Side-chain substitutions in a nanobody directed at a bacterial bAvd-like domain-containing protein

The site on this bacterial bAvd-like domain-containing protein posed a problem of mixed chemistry. Its helices presented nonpolar side chains among glutamates and lysines, so a binder had to cover oily surface without leaving nearby charges buried and unpaired. All structures and changes in binding described here came from computation, not from experiment.

Target sequence: MTLANKPKLYLAMYKFIKYLYTLVHNFPKEYKYSLGENILQSGWETLDDIVFANNLPNTKKKPYIKRACGNFERLILKLHMAFKLKLFSPKQMEFIILHEVEIEKMLKGWYKWANQKY

Starting nanobody (VHH) sequence: QVQLVESGGGLVQAGGSLRLSCAASGYTLSTYNNGWYRQAPGKERELVAGIFIRWDKTYYADSVKGRFTISRDNAKNTVYLQMNSLKPEDTAVYYCAAYRGSVDSTDYWGQGTQVTVSS

This is the structural model for those sequences.
Amino acid sequence: MTLANKPKLYLAMYKFIKYLYTLVHNFPKEYKYSLGENILQSGWETLDDIVFANNLPNTKKKPYIKRACGNFERLILKLHMAFKLKLFSPKQMEFIILHEVEIEKMLKGWYKWANQKY
Amino acid sequence: QVQLVESGGGLVQAGGSLRLSCAASGYTLSTYNNGWYRQAPGKERELVAGIFIRWDKTYYADSVKGRFTISRDNAKNTVYLQMNSLKPEDTAVYYCAAYRGSVDSTDYWGQGTQVTVSS
Repeated sequence: MTLANKPKLYLAMYKFIKYLYTLVHNFPKEYKYSLGENILQSGWETLDDIVFANNLPNTKKKPYIKRACGNFERLILKLHMAFKLKLFSPKQMEFIILHEVEIEKMLKGWYKWANQKY
Repeated sequence: QVQLVESGGGLVQAGGSLRLSCAASGYTLSTYNNGWYRQAPGKERELVAGIFIRWDKTYYADSVKGRFTISRDNAKNTVYLQMNSLKPEDTAVYYCAAYRGSVDSTDYWGQGTQVTVSS
């Protein structure tokens, strides 16, 4: 599978994970290897579920789409904690919101499709 | 039933101003994220300005920063978009939206209001 054939959701989440690496790189040491690593892991778990669901027959996708949605919600919760701990700037928060809105829209649409069909 | 009704669109000359209103009924506006989106012909719908409860912050697209202001009047259950220094590039159908981040929640959209900015 080439990048040109990958779904928009996969590419959006992949780009978001790339951004999260730049964000966590700048965390103070006391958070980088705890909350920071946890953020990155939640990002990868979300993308892994997207990939897994994409590789299943349509009739089997729904629980894994829901799991991807849950992992993404957990990722956003951890990013909110990092913001409250002042680990990144308001400008970086704006960039996170842009990614969140895009990815949530696609995940919600994908789950709604699966839930209505199956 | 939840309804969002936009008003305030129209035709305006470049450099002019418009104020869009989005009156909500059937739900308490302050418990939802609120956003103004726009869609120009041949383009995808884009978020222009938003109020995000989780972040306790407003958001503006770079193309409208310093020109547009989103606000909310909880007593009137209404969201506003003040649009100043309008450009022809701002020509689009503007939609208000209310949503929560939960995958099980319903997104609510208005019918849209046309904004046309002539040069």

Residues were numbered sequentially along each chain, not by an antibody scheme. In the starting model, the nanobody's CDR2 loop lay over the nonpolar patch around target Ile97, while CDR3 reached toward target Lys108 and Tyr111. Each round made substitutions in the best nanobody so far, termed the reference, and was compared with it.

1. Trp55Leu + Arg100Met. In CDR2, Trp55 had packed against target Leu79, His80, Phe83, Met93, Ile96 and Ile97 and hydrogen-bonded to target Glu100. In CDR3, Arg100 had made a backbone hydrogen bond to target Lys108. Predicted affinity decreased sharply, and the pair was discarded. No reliable pose emerged. Leucine lacks both the breadth and the NH of an indole, a plausible cause, although the substitutions were not separated.

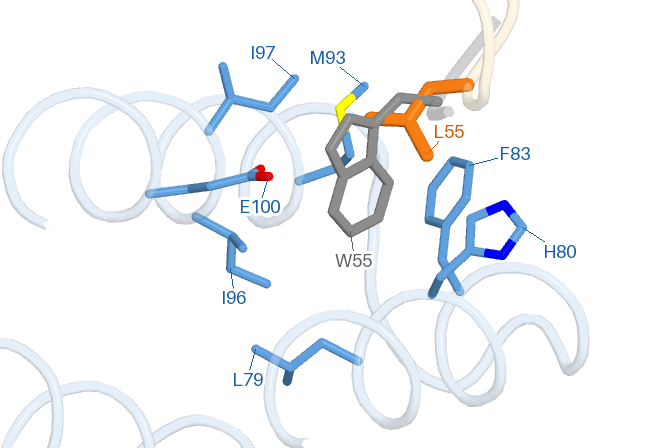
Trp55Leu overlaid on the reference pose near target His80, Phe83, Ile97 and Glu100, with the old side chain gray, the new one orange and target residues blue. Here and below, any dashes link polar atoms that lie close in one sampled model; only those that persist from model to model count as bonds in the text.

2. Trp55Gln. The same tryptophan, lying between the nonpolar patch and target Glu100, was replaced on its own. The variant was expected to be a much weaker binder and was dropped. It could not be placed with confidence. Glutamine can donate a hydrogen bond, so the loss suggested that the large nonpolar ring was needed as well.

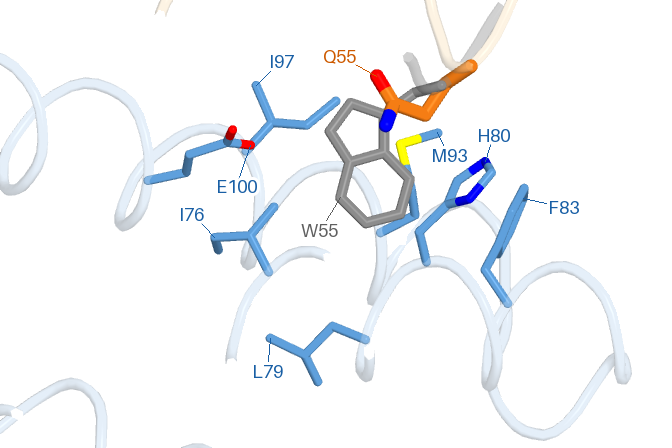
Trp55Gln overlaid on the reference pose beside target Leu79, Phe83, Met93 and Glu100.

3. Ser102Val + Asp107Asn. Within CDR3, Ser102 had only grazed target Lys108, whereas Asp107 had formed a salt bridge with it. The pair ranked worse and was not kept. The binding geometry was uncertain. Neutralizing the aspartate would remove an ion pair, a likely cost, but valine may also have contributed.

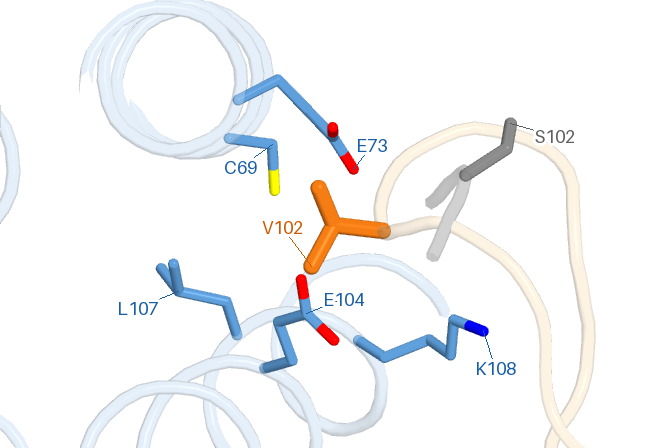
Ser102Val with target Glu73, Glu104 and Lys108.

4. Tyr59Leu + Val103Ile. Tyr59 of CDR2 had rested on target Glu94 and Leu98, and Val103 of CDR3 on target Cys69 and Tyr111. Predicted affinity increased greatly, and this variant became the reference. Both new residues kept those contacts, while Leu59 and the binder's neighboring Lys57 also reached target Ile97. Leucine may have fitted the nonpolar surface more closely than a flat ring, and isoleucine added a carbon at the other patch, but their shares of the gain were unresolved.

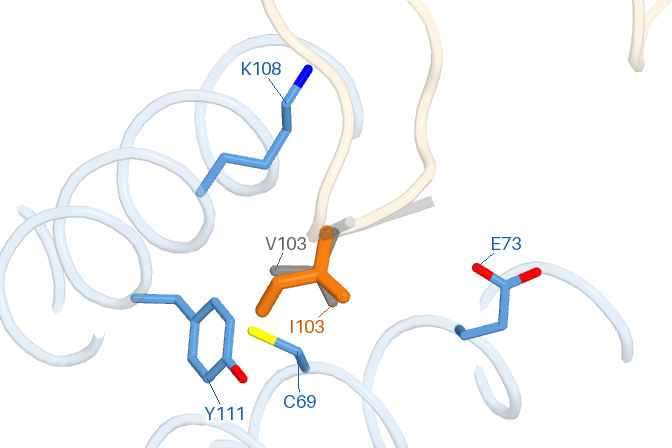
Val103Ile with target Cys69, Lys108 and Tyr111.

5. Arg54Leu + Leu59Arg. In the new reference, Arg54 of CDR2 had formed salt bridges with target Glu73 and Glu100, packed on target Ile76 and His80, and made a backbone hydrogen bond to the latter. Leu59 had touched target Glu94, Ile97 and Leu98. The exchange was predicted to be very harmful and was rejected. No dependable pose was found. It removed a positive charge from acidic surroundings and put one against nonpolar side chains, and either could have been costly.

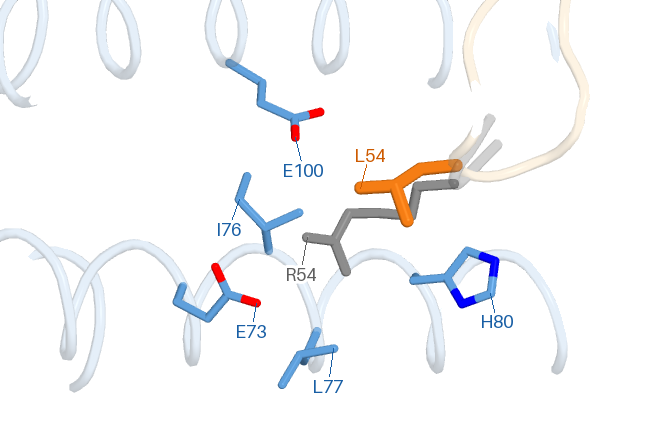
Arg54Leu overlaid on the reference pose among target Glu73, Ile76, His80 and Glu100.

6. Lys57His. This CDR2 lysine had lain against target Met93 and Ile97. The substitution was predicted to be helpful and was carried forward. His57 retained both contacts and also packed against and hydrogen-bonded to target Glu94. A compact ring with polar nitrogens apparently suited this boundary between nonpolar and acidic surface.

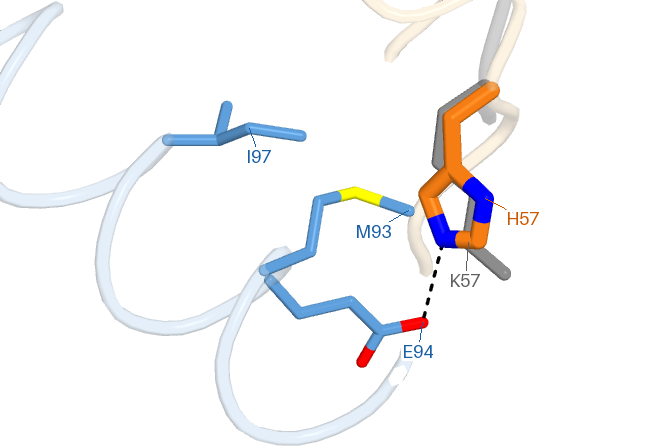
Lys57His with target Met93, Glu94 and Ile97.

7. Arg100Gln + Asp107Glu. Both CDR3 residues had engaged target Lys108, Arg100 through a backbone hydrogen bond and Asp107 through a salt bridge. The variant ranked far lower and was set aside. Gln100 preserved the backbone bond and binder Ile103 gained contact with that lysine, but Glu107 hardly reached it. The lost salt bridge was the likelier cause, suggesting that the length of the acid mattered as well as its charge.

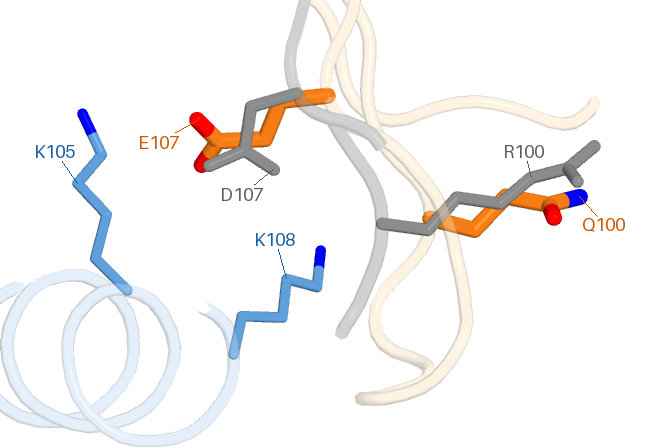
Arg100Gln + Asp107Glu with target Lys105 and Lys108.

8. Leu29Ile. Leu29, in CDR1, had made no consistent contact with the target. The substitution was predicted to be harmless but brought no gain, so the reference stood. Ile29 also stayed clear of the target, as befitted a neutral exchange of isomers outside the interface.

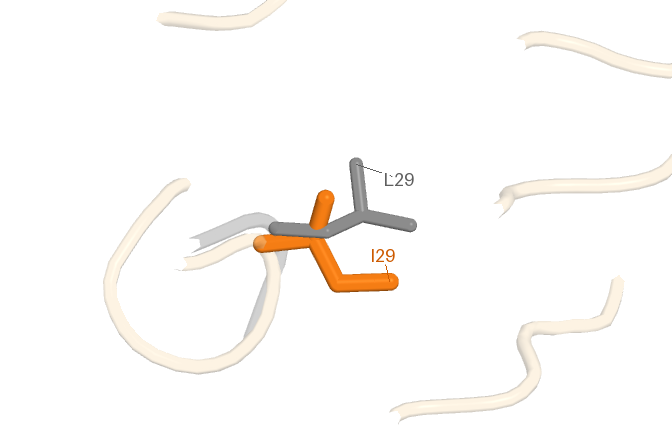
Leu29Ile, with no target residue near enough to be drawn.

9. Tyr99Trp + Gly101Ser. In CDR3, Tyr99 had packed on target Val101, and Gly101 had merely brushed target Glu104 and Lys108. Together the substitutions ranked better and entered the reference. Ser101 hydrogen-bonded to target Glu104, while Trp99 only lightly touched target Val101, Glu104 and Lys108. The new hydrogen bond offered the simplest explanation, although neither substitution was tested alone.

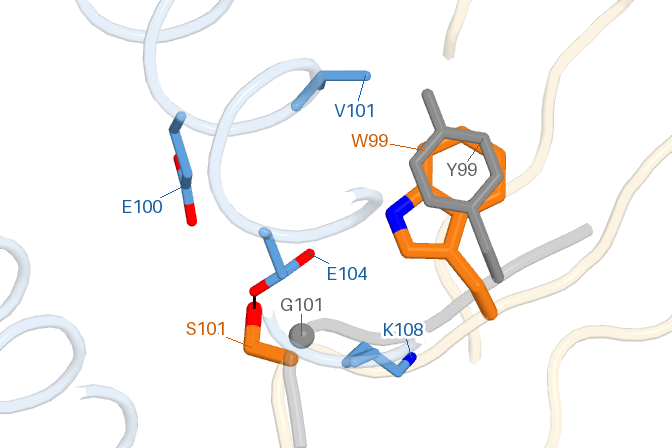
Tyr99Trp + Gly101Ser with target Val101, Glu104 and Lys108.

10. Arg100Lys + Ser105Tyr. Arg100 and Ser105 of CDR3 had each hydrogen-bonded to target Lys108, the former through backbone. Predicted affinity was essentially unchanged, and the pair was not adopted. Both replacements made backbone hydrogen bonds to that lysine, which probably explained the tolerance. Binder Ile103 gained contacts with target Glu73 and Lys108, and binder Asp107 a salt bridge with target Lys105, without net benefit.

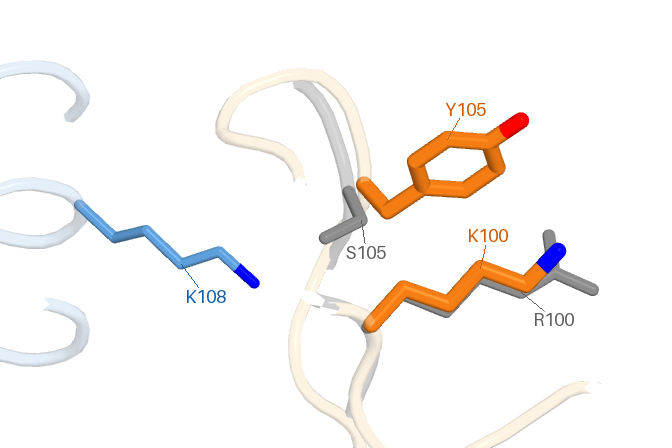
Arg100Lys + Ser105Tyr with target Lys108.

11. His57Lys + Leu59Tyr. These restored the starting residues at two CDR2 positions. His57 had touched target Met93, Glu94 and Ile97, hydrogen-bonding to the glutamate, and Leu59 had touched target Glu94, Ile97 and Leu98. The result was expected to be a weaker binder and was not retained. Lys57 lay on target Phe83 and Met93, and Tyr59 on target Glu94 and Leu98. Neither reached target Ile97, and the histidine's hydrogen bond was gone, consistent with rounds 4 and 6.

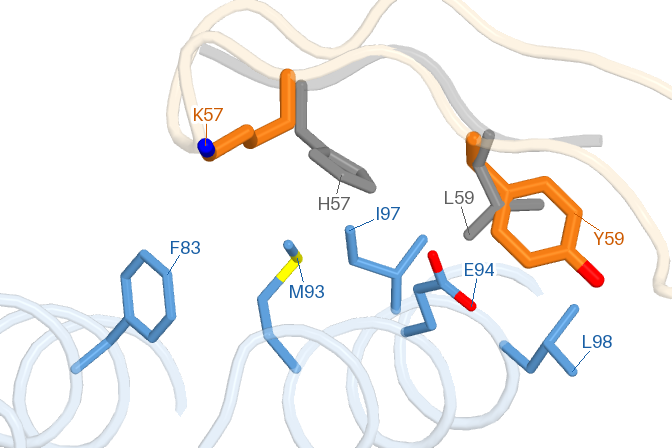
His57Lys + Leu59Tyr with target Phe83, Met93, Glu94, Ile97 and Leu98.

12. Ser101Arg + Ile103Met. In CDR3, Ser101 had hydrogen-bonded to target Glu104, and Ile103 had packed on target Lys66, Cys69 and Tyr111. Predicted affinity decreased, leaving the reference in place. Arg101 paired with target Glu73 instead, as did binder Arg54. Met103 kept target Cys69 but traded its other partners for target Leu107 and Lys108. The new contacts seemingly did not repay those given up.

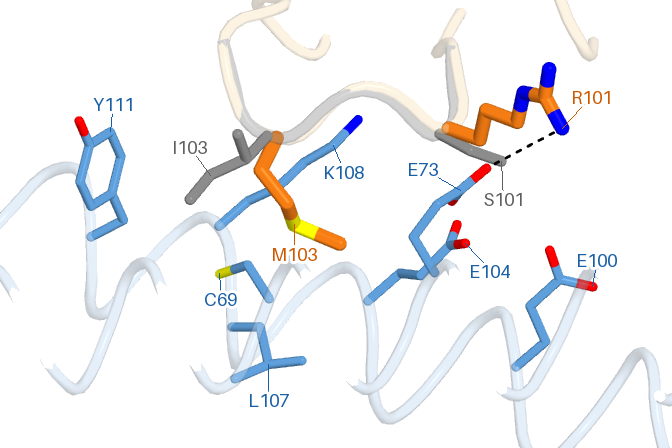
Ser101Arg + Ile103Met with target Cys69, Glu73, Glu104 and Tyr111.

13. Arg54Asn + Ser101Ile. Arg54 had packed on target Ile76 and His80, with a backbone hydrogen bond to the histidine, and Ser101 had bonded to target Glu104. This combination ranked much worse and was abandoned. Asn54 kept only the backbone bond, and Ile101 pressed on the glutamate without hydrogen-bonding to it. Lost packing and a nonpolar group against a carboxylate could each have contributed.

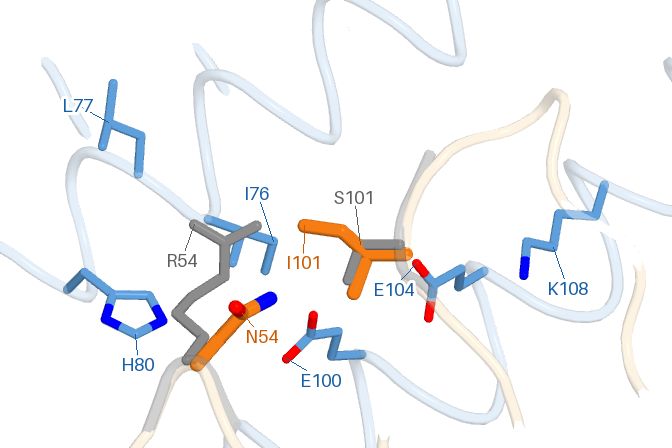
Arg54Asn + Ser101Ile with target Ile76, His80, Glu100 and Glu104.

14. Trp55Phe + Trp99Lys. Trp55 had covered the patch around target Phe83 and Ile97 and bonded to target Glu100, while Trp99 had skimmed target Val101, Glu104 and Lys108. A large loss of affinity was predicted, and the reference was kept. The variant had no trustworthy pose. Phenylalanine is aromatic but smaller and lacks the NH donor, so the result fitted a need for tryptophan at position 55, though Lys99 may have shared the responsibility.

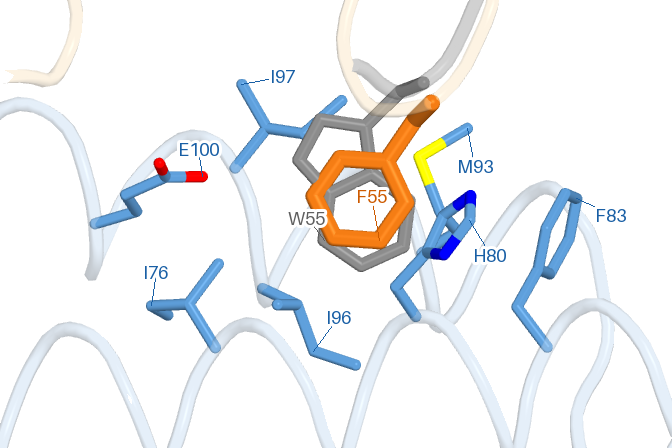
Trp55Phe with target His80, Phe83, Ile97 and Glu100.

15. Ser101Lys. The serine that had hydrogen-bonded to target Glu104 was replaced alone. The variant ranked lower and was discarded. Like the arginine in round 12, Lys101 packed on target Glu73 and formed a salt bridge with it. An ion pair made by a long, flexible side chain was apparently worth less here than the serine's short hydrogen bond.

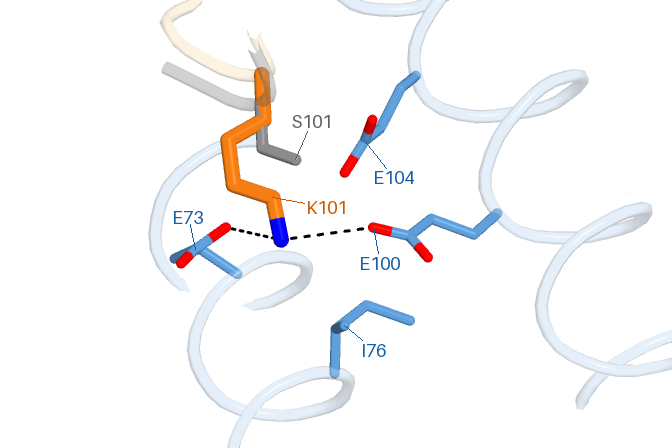
Ser101Lys with target Glu73, Glu100 and Glu104.

16. Phe52Gly + His57Tyr. In CDR2, Phe52 had packed on target Ile97 and Val101, and His57 had contacted target Met93, Glu94 and Ile97. The pair was predicted to be strongly harmful and was rejected. Gly52 made no lasting contact. Tyr57 hydrogen-bonded to target Glu94 and the backbone of target Pro90, but left target Met93. Binder Arg54 gained salt bridges yet lost its backbone bond to target His80, and binder Leu59 lost target Glu94. Removing the phenyl ring probably left a gap, although tyrosine's role was not isolated.

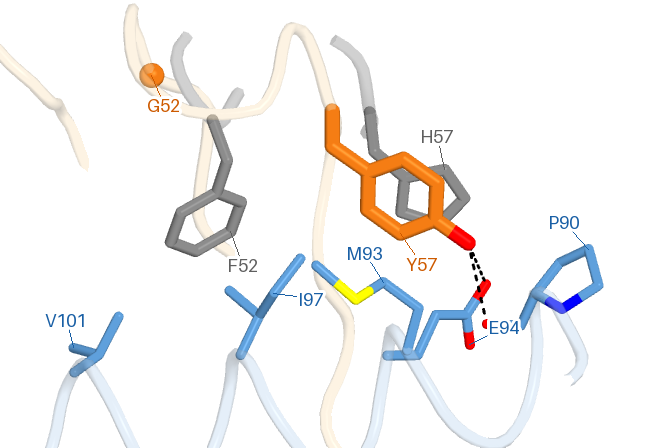
Phe52Gly + His57Tyr with target Pro90, Glu94, Ile97 and Val101.

17. Ser102Asn. This CDR3 serine had made only glancing contact with target Lys108. The variant ranked about level with the reference and did not replace it. Asn102 was equally peripheral, suggesting that either small polar residue would serve.

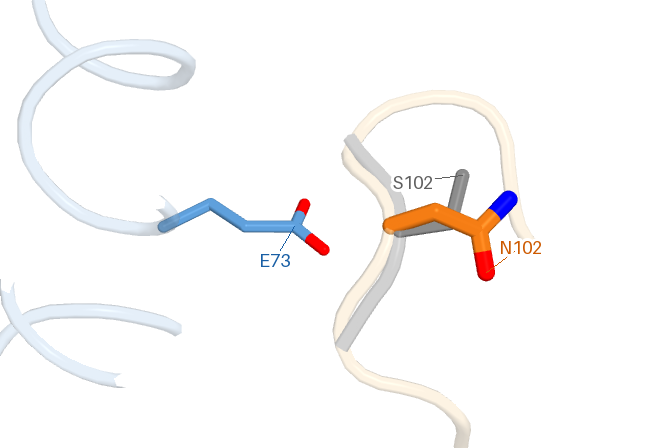
Ser102Asn with target Glu73.

18. His57Asn + Ser101His. His57 had hydrogen-bonded to target Glu94 and packed on it, Met93 and Ile97, while Ser101 had bonded to target Glu104. The variant was expected to be a far weaker binder and was dropped. Asn57 retained only target Met93, whereas His101 hydrogen-bonded to target Glu100 and Glu104. The losses at position 57 may have outweighed the added bond, or the larger residue at 101 may have carried its own cost.

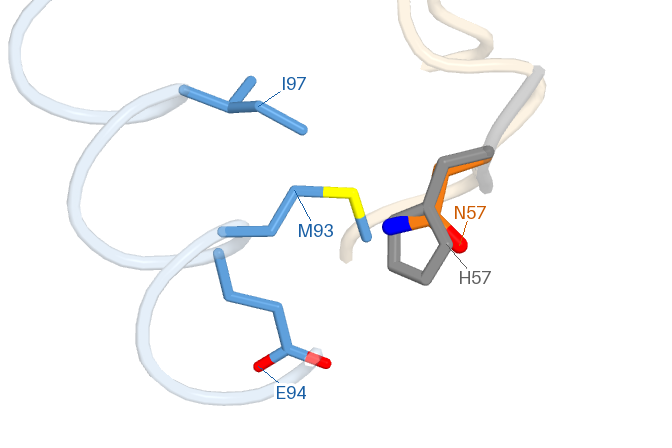
His57Asn with target Met93, Glu94 and Ile97.

19. Arg100Glu + Ser105Thr. Both original CDR3 residues had hydrogen-bonded to target Lys108. The pair was predicted to be neutral and was not taken up. Glu100 of the binder kept the backbone bond, Thr105 kept a hydrogen bond as serine had, and binder Asp107 gained a salt bridge with target Lys105. Tolerance of a charge reversal suggested that binder position 100 acted mainly through its backbone.

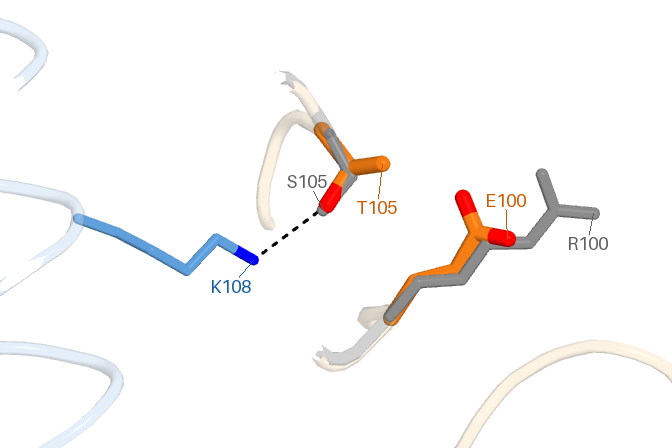
Arg100Glu + Ser105Thr with target Lys108.

The best design overall was the reference established in round 9, carrying Lys57His + Tyr59Leu + Tyr99Trp + Gly101Ser + Val103Ile. It ranked far higher than the starting nanobody, and its interface was predicted with confidence.

Final nanobody sequence: QVQLVESGGGLVQAGGSLRLSCAASGYTLSTYNNGWYRQAPGKERELVAGIFIRWDHTLYADSVKGRFTISRDNAKNTVYLQMNSLKPEDTAVYYCAAWRSSIDSTDYWGQGTQVTVSS

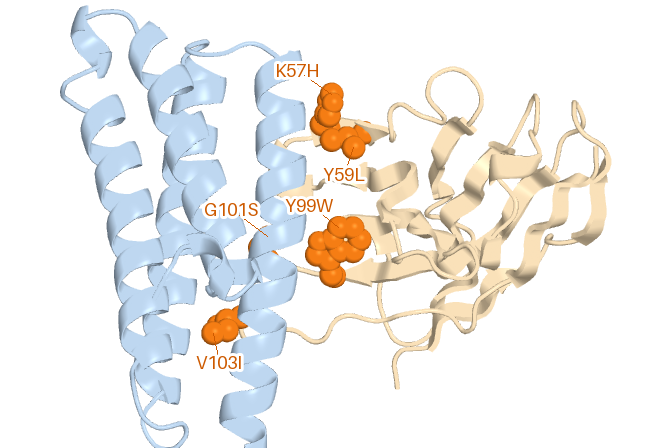
The whole final complex, with the target pale blue, the binder pale orange and side chains that differ from the start shown as orange spheres.

Taken together, the predictions favored a CDR2 that covered the target's nonpolar patch while satisfying the acids at its rim. Trp55 did both, and every variant lacking it ranked far worse. His57 bridged target Ile97 and Glu94. Paired substitutions also supported an aromatic Phe52 over target Ile97 and Val101, a long Arg54 along target Ile76 and His80, and an aliphatic Leu59 against target Ile97 and Leu98. Framework Lys65 of the binder, never varied, paired with target Glu94.

In CDR3, the predictions favored a small hydrogen-bond donor, Ser101, facing target Glu104, a branched Ile103 against target Cys69 and Tyr111, and a short acid, Asp107, for target Lys108. Trp99 accompanied a gain but made little contact. Binder positions 29, 100, 102 and 105 accepted some variation. The predictions argued against shrinking the CDR2 side chains at 52, 54 and 55, placing long basic residues at 101, and lengthening or neutralizing the acid at 107. Additional salt bridges did not by themselves raise predicted affinity, and the favored designs combined close nonpolar packing with well-placed short hydrogen bonds.